# Shaping an antibody Fv against a bacterial HPr protein

Our target was an HPr family phosphocarrier protein from a Lachnospiraceae bacterium.

Here is its sequence: MLKKTVTIGMANGLDANEIAVLVQKSCKYSASVHLQIGTKKVNAKSIMGMLNICEAKGTEITLICDGSDEEKALNDIAAYIESGK

The binder, an antibody Fv, started as: VH: EVKLVESGGGLVAPGGSLKLSCAASGFTVSKYLMSWVRQTPEKRLEWVAYIMGSESFTYYPDTVKGRFTISRDNAKNTLYLQMSSLKSEDTAIYYCIRTTYDSSYWGQGTTLTVSS VL: DVLMTQTPLSLPVSLGDQASISCRSSQTSPDDDVEENFEWYLQKPGQSPKLLIYRVSDRASGVPDRFSGSGSGTDFTLKISRVEAEDLGVYYCFQALGLPFTFGGGTKLEIK

The site was largely helical. It offered a nonpolar patch of Ala16, Ala20, Val23, Ile47, Met48 and Leu51, accompanied by polar Asn17, Gln24 and Asn52. Strands contributed His34, Lys41 and Asn43, and a loop added Lys45 and Ser46.

Binder residues always carry VH or VL, and target residues carry no prefix. Numbering runs sequentially along each chain, with no antibody scheme. Every structure and every effect on binding here was computed, not measured.

## 1. VH 52 and VL 37

The first candidate had leucine in place of VH Met52 and glutamate in place of VL Asn37, and it ranked better than the start. In CDR-H2, methionine had reached Ala16, Ile19, Ile47 and Leu51, whereas the shorter, branched leucine settled against Ala16, Ala20 and Ile47. In CDR-L1, a hydrogen bond to the Gly49 backbone gave way to glutamate lying along Met48 and Gly49. Either swap may have improved the fit, and both were kept.

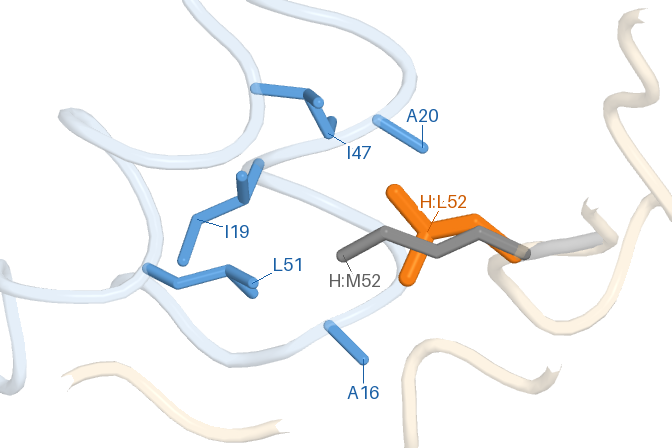
Leucine (orange) in place of VH Met52 (gray), with target Ala16, Ile19, Ala20, Ile47 and Leu51 in blue. Only one of the repeated predictions is pictured each time, with dashes for its possible hydrogen bonds; the text goes by what most predictions agree on, which may be fewer bonds.

## 2. VH 54 and VL 98

With asparagine in place of VH Ser54 and glutamate in place of VL Gly98, predicted binding was essentially unchanged. The asparagine preserved a backbone hydrogen bond to Asn17 but traded serine's additional bond for simple contact. The glutamate, in CDR-L3, found no lasting partner, although VL Asp31 gained a salt bridge to Lys41. Neither swap was adopted.

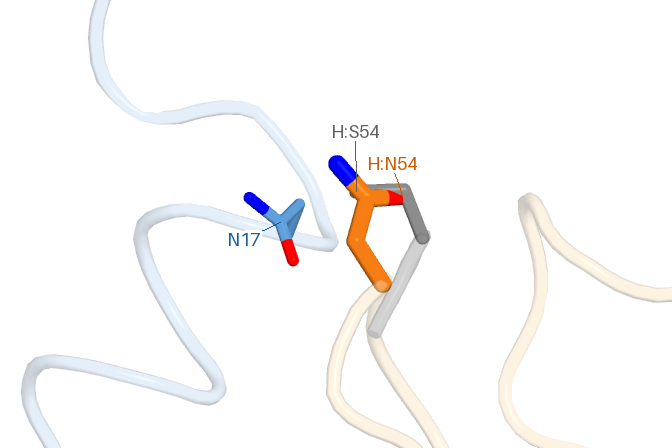
Asparagine in place of VH Ser54, beside target Asn17.

## 3. VH 33 and VH 53

Next came tyrosine in place of VH Leu33 and arginine in place of VH Gly53. Predicted affinity decreased sharply. The leucine, in CDR-H1, had rested on Met48 and Leu51, while the glycine had grazed Ala16 and Asn17. The model could not place this candidate reliably, so there were no new contacts to interpret. Both swaps added bulk, making crowding a plausible cause, and both were dropped.

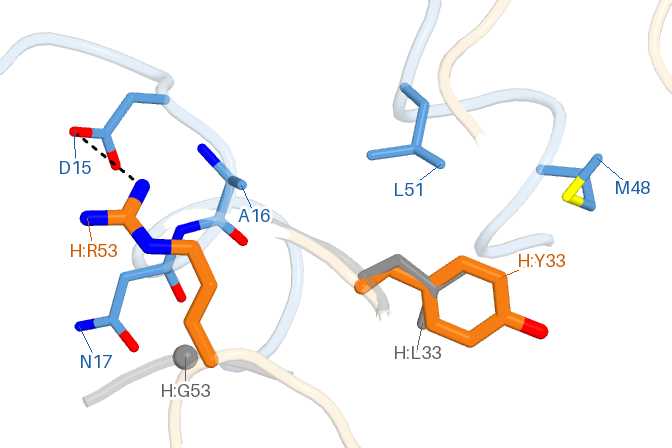
Tyrosine in place of VH Leu33 and arginine in place of VH Gly53, with target Asp15, Ala16, Asn17, Met48 and Leu51.

## 4. VL 98 and VL 100

Glutamate in place of VL Gly98, now with threonine in place of VL Pro100, was predicted to boost binding. Neither original residue had held steady contact, and the threonine made none either. But the glutamate's backbone formed a hydrogen bond with that of Ile47. Nearby, VL Phe94 met Met48 and VL Leu99 met Val23, while VH Phe57 left Val21. Removing proline may have let CDR-L3 settle differently, though that swap was never tested alone. This became the best design so far.

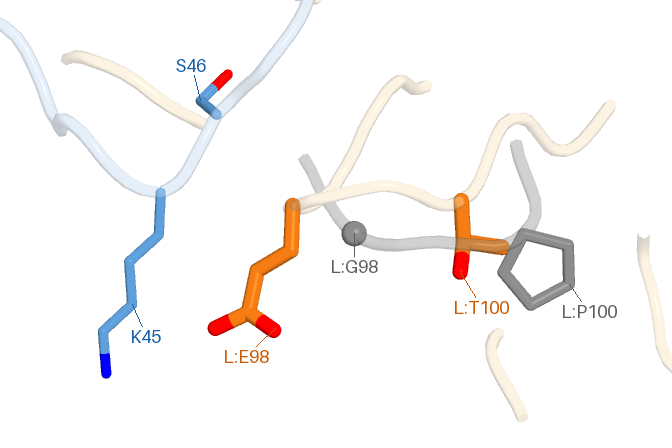
Glutamate in place of VL Gly98 and threonine in place of VL Pro100, near target Lys45 and Ser46, with the old binder laid onto the new pose.

## 5. VH 33, 54 and 55, and VL 31

This candidate combined valine in place of VH Leu33, alanine in place of VH Ser54, aspartate in place of VH Glu55 and serine in place of VL Asp31. It ranked worse. Valine still reached Leu51, but the CDR-H2 pair retained only their backbone bonds to Asn17, and VL 31 lost its hydrogen bond and contact with His34. Trimming these side chains probably thinned the interface, and the set was discarded.

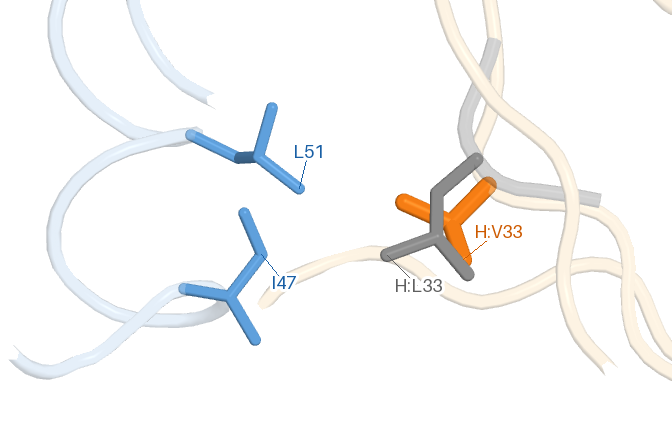
Valine in place of VH Leu33, with target Ile47 and Leu51.

## 6. VH 53 and 54, and VL 31 and 98

Here we had glutamate in place of VH Gly53, lysine in place of VH Ser54, leucine in place of VL Asp31 and aspartate in place of VL Glu98. By the model, the candidate was far less likely to bind.

The lysine formed a salt bridge with Asp15, but the new glutamate brought a like charge near that same residue, and CDR-H2's hydrogen bonds to Asn17 vanished. Leucine touched His34 without aspartate's hydrogen bond. VL Asp98 touched Cys27, its backbone bonding to Lys45 instead of Ile47. Repulsion and lost bonds may have outweighed the new bridge. Nothing was kept.

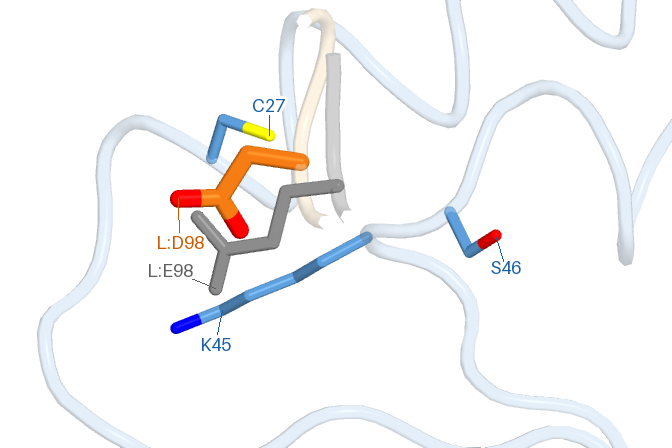
Aspartate in place of VL Glu98, with target Cys27, Lys45 and Ser46.

## 7. VH 54 and VL 98

Asparagine in place of VH Ser54, with aspartate in place of VL Glu98, ranked about level with the best design so far. The asparagine again leaned on Asn17 and retained the backbone bond, while VL 98 exchanged its Ile47 backbone bond for a hydrogen bond to Asn43. VL Glu35 gained a bond to Asn52, and VH Glu55 lost its bond to Asn17. Gains and losses apparently balanced, and the swaps were set aside.

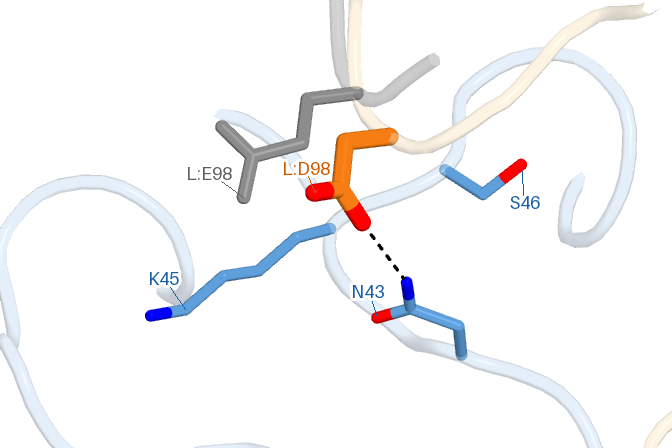
Aspartate in place of VL Glu98, with target Asn43, Lys45 and Ser46.

## 8. VH 50 and VH 101

With phenylalanine in place of VH Tyr50 and serine in place of VH Tyr101, predicted binding was reduced. VH 50 lost its faint contact with Ile47. The serine, in CDR-H3, stayed against Asn52 and added a hydrogen bond. Elsewhere, VL Glu37 shifted from Gly49 to Ser46, and VL Phe94 left Met48. The hydroxyl of VH Tyr50 may have mattered, but the contacts did not establish that. The pair was dropped.

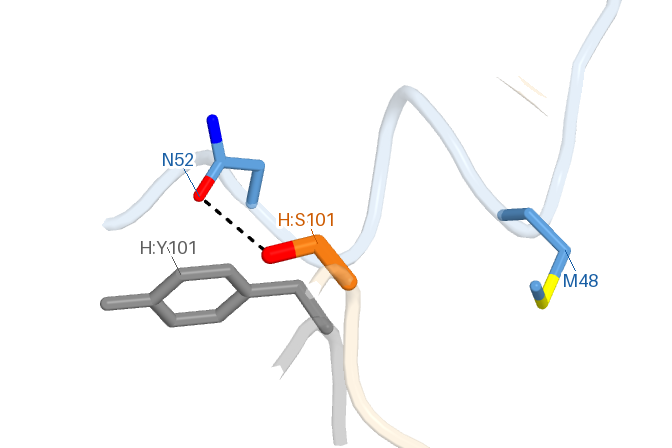
Serine in place of VH Tyr101, with target Met48 and Asn52.

## 9. VH 57 and VH 101

Then came isoleucine in place of VH Phe57 and phenylalanine in place of VH Tyr101, and predicted affinity decreased. The VH 57 ring had covered Ala20 and Gln24; isoleucine covered Ala20 and Val21. VH 101 still touched Asn52, but VL lost contacts with Met48 and Gly49, along with the Ile47 backbone bond. Such losses on the other chain suggested a shift in the whole pose. Neither swap went forward.

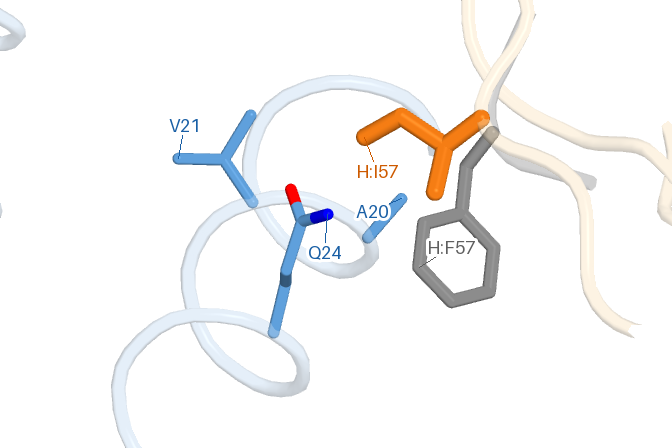
Isoleucine in place of VH Phe57, with target Ala20, Val21 and Gln24.

## 10. VH 100 and VL 94

Leucine in place of VH Thr100 and valine in place of VL Phe94 were together predicted to diminish binding. The leucine only brushed Met48, as threonine had, while valine lost the ring's contact with that residue. Valine was probably too short to cover the methionine, and the best design so far stood.

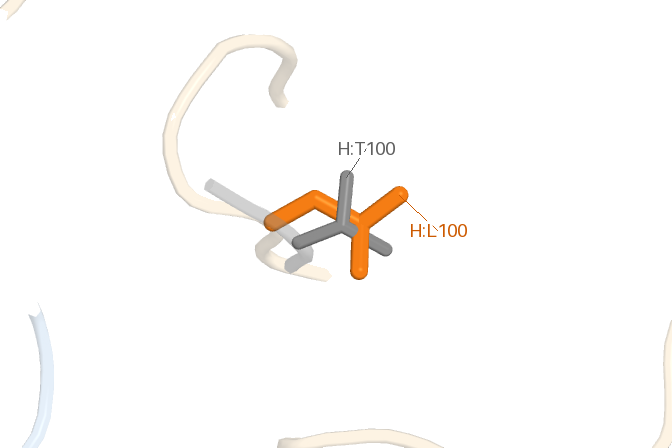
Leucine in place of VH Thr100, with no target residue close enough to be drawn.

## 11. VH 101 and VL 99

Serine in place of VH Tyr101 returned, alongside threonine in place of VL Leu99. Predicted binding was improved. The serine again added a hydrogen bond to Asn52. Where leucine had pressed on Val23, threonine skimmed Val23, Cys27, Lys45 and Ile47. VH Phe57 moved from Ala20 onto Val23 and Ile47, perhaps using the freed space, and VH Leu52 reached Leu51.

Both swaps were carried forward. Since the same serine appeared in candidate 8, its partner swap evidently mattered.

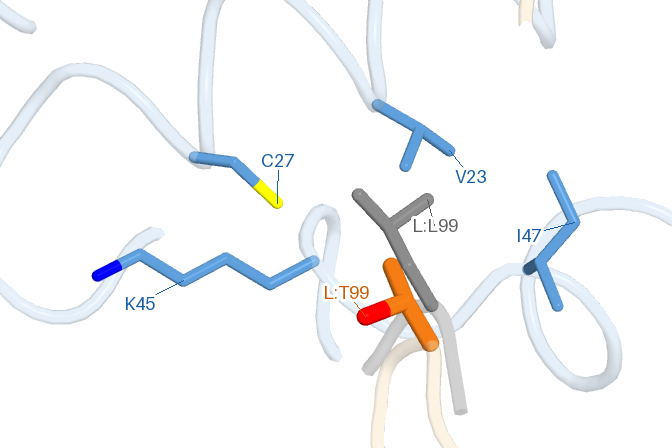
Threonine in place of VL Leu99, with target Val23, Cys27, Lys45 and Ile47.

## 12. VH 54, and VL 32, 36 and 58

This candidate carried asparagine in place of VH Ser54, proline in place of VL Asp32, serine in place of VL Glu36 and asparagine in place of VL Asp58. Predicted affinity increased. VH Asn54 added contact with Asn17 to the existing backbone bond. None of the swapped VL positions touched the target steadily, before or after, yet VL Asp31 exchanged its His34 hydrogen bond for a salt bridge to Lys41.

Proline and the reduced negative charge may have reorganized CDR-L1, though no swap could be credited alone. All four entered the best design so far.

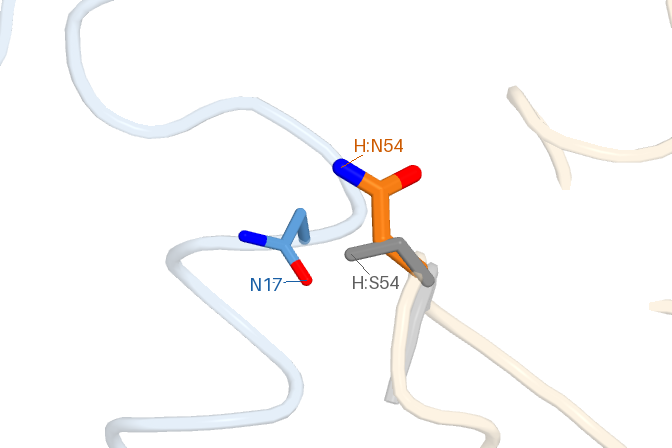
Asparagine in place of VH Ser54, next to target Asn17.

## 13. VH 101 and VL 55

With asparagine in place of VH Ser101 and tyrosine in place of VL Arg55, the design ranked worse. The serine by now only touched Asn52, and asparagine added a hydrogen bond. In CDR-L2, tyrosine gave up arginine's bond to Asn52 for one to the Met48 backbone, and VL Glu37 gained bonds to Ser46 and Gly49. These contacts did not readily explain the decline. Both swaps were discarded.

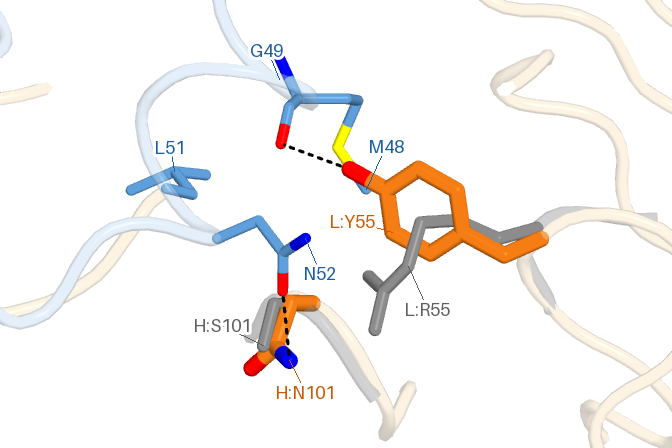
Asparagine in place of VH Ser101 and tyrosine in place of VL Arg55, with target Met48, Gly49, Leu51 and Asn52.

## 14. VL 96 and VL 101

Tryptophan in place of both VL Ala96 and VL Phe101 made binding much less likely, by the model. VL 96 still touched Met48, but VL 101 lost its hold on Ile47 and Met48. Two such large rings probably could not fit together in this part of CDR-L3, and neither was retained.

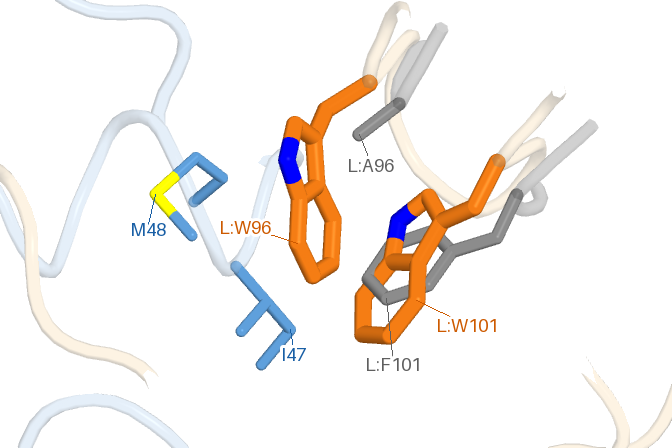
Tryptophan in place of both VL Ala96 and VL Phe101, with target Ile47 and Met48.

## 15. VH 52 and VL 31

Methionine in place of VH Leu52, with glycine in place of VL Asp31, reduced predicted binding. Methionine added Ile19 and Ile47 to leucine's contacts, but VH Phe57 slid from Val23 and Ile47 to Val21. Glycine lost the Lys41 salt bridge, although VL Asp33 formed one instead. A displaced ring or a looser CDR-L1 could have been responsible. The swaps were dropped.

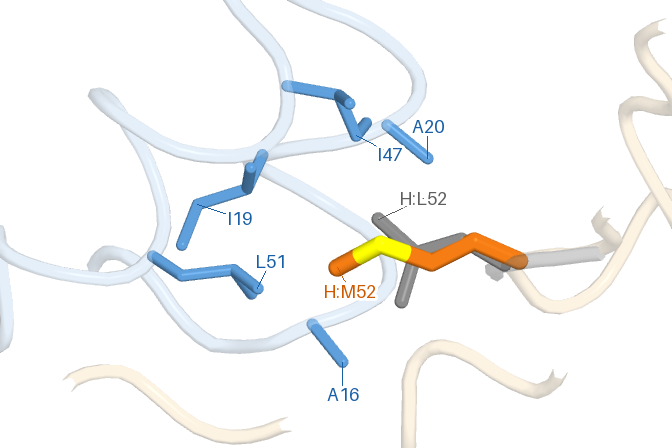
Methionine in place of VH Leu52, with target Ala16, Ile19, Ala20, Ile47 and Leu51.

## What this target wants

Candidate 12 was the overall best, carrying the swaps from candidates 1, 4, 11 and 12. It ranked far better than the start, with a confidently predicted interface.

Its sequence was: VH: EVKLVESGGGLVAPGGSLKLSCAASGFTVSKYLMSWVRQTPEKRLEWVAYILGNESFTYYPDTVKGRFTISRDNAKNTLYLQMSSLKSEDTAIYYCIRTTSDSSYWGQGTTLTVSS VL: DVLMTQTPLSLPVSLGDQASISCRSSQTSPDPDVESEFEWYLQKPGQSPKLLIYRVSNRASGVPDRFSGSGSGTDFTLKISRVEAEDLGVYYCFQALETTFTFGGGTKLEIK

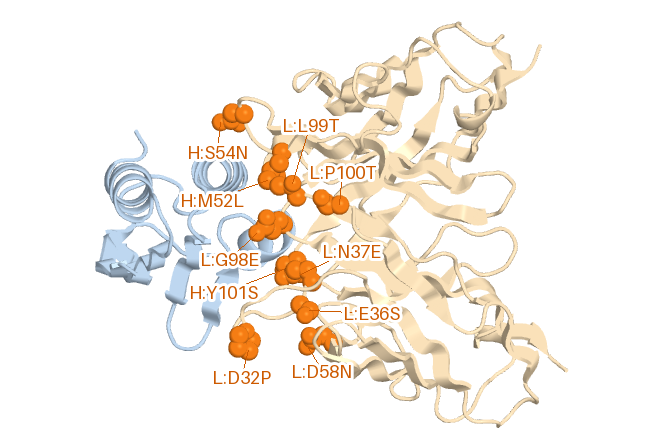
The final complex, with the target pale blue, the binder pale orange and side chains that differ from the start as orange spheres.

The predictions favored close nonpolar cover of the helical patch around Ile47, Met48 and Leu51. That came from leucines at VH 33 and 52, aromatic rings at VH 50, VH 57 and VL 101, and compact VH Thr99 and VL Ala96, with VL Glu37 lying along Met48 and Gly49.

Around the patch, they favored polar partners: VH Asn54 for Asn17, VL Arg55 and VH Ser101 for Asn52, acidic VL Asp31 for Lys41, and VL Glu98 for Asn43 and the Ile47 backbone. Loop positions outside the interface also appeared worth varying.

Because swaps always came in groups, the warnings apply to combinations. The predictions disfavored candidates that put large charged residues at VH Gly53, doubled up tryptophans in CDR-L3, removed the rings at VH 57 or VL 94, or gave up the charges of VL Asp31 or VL Arg55.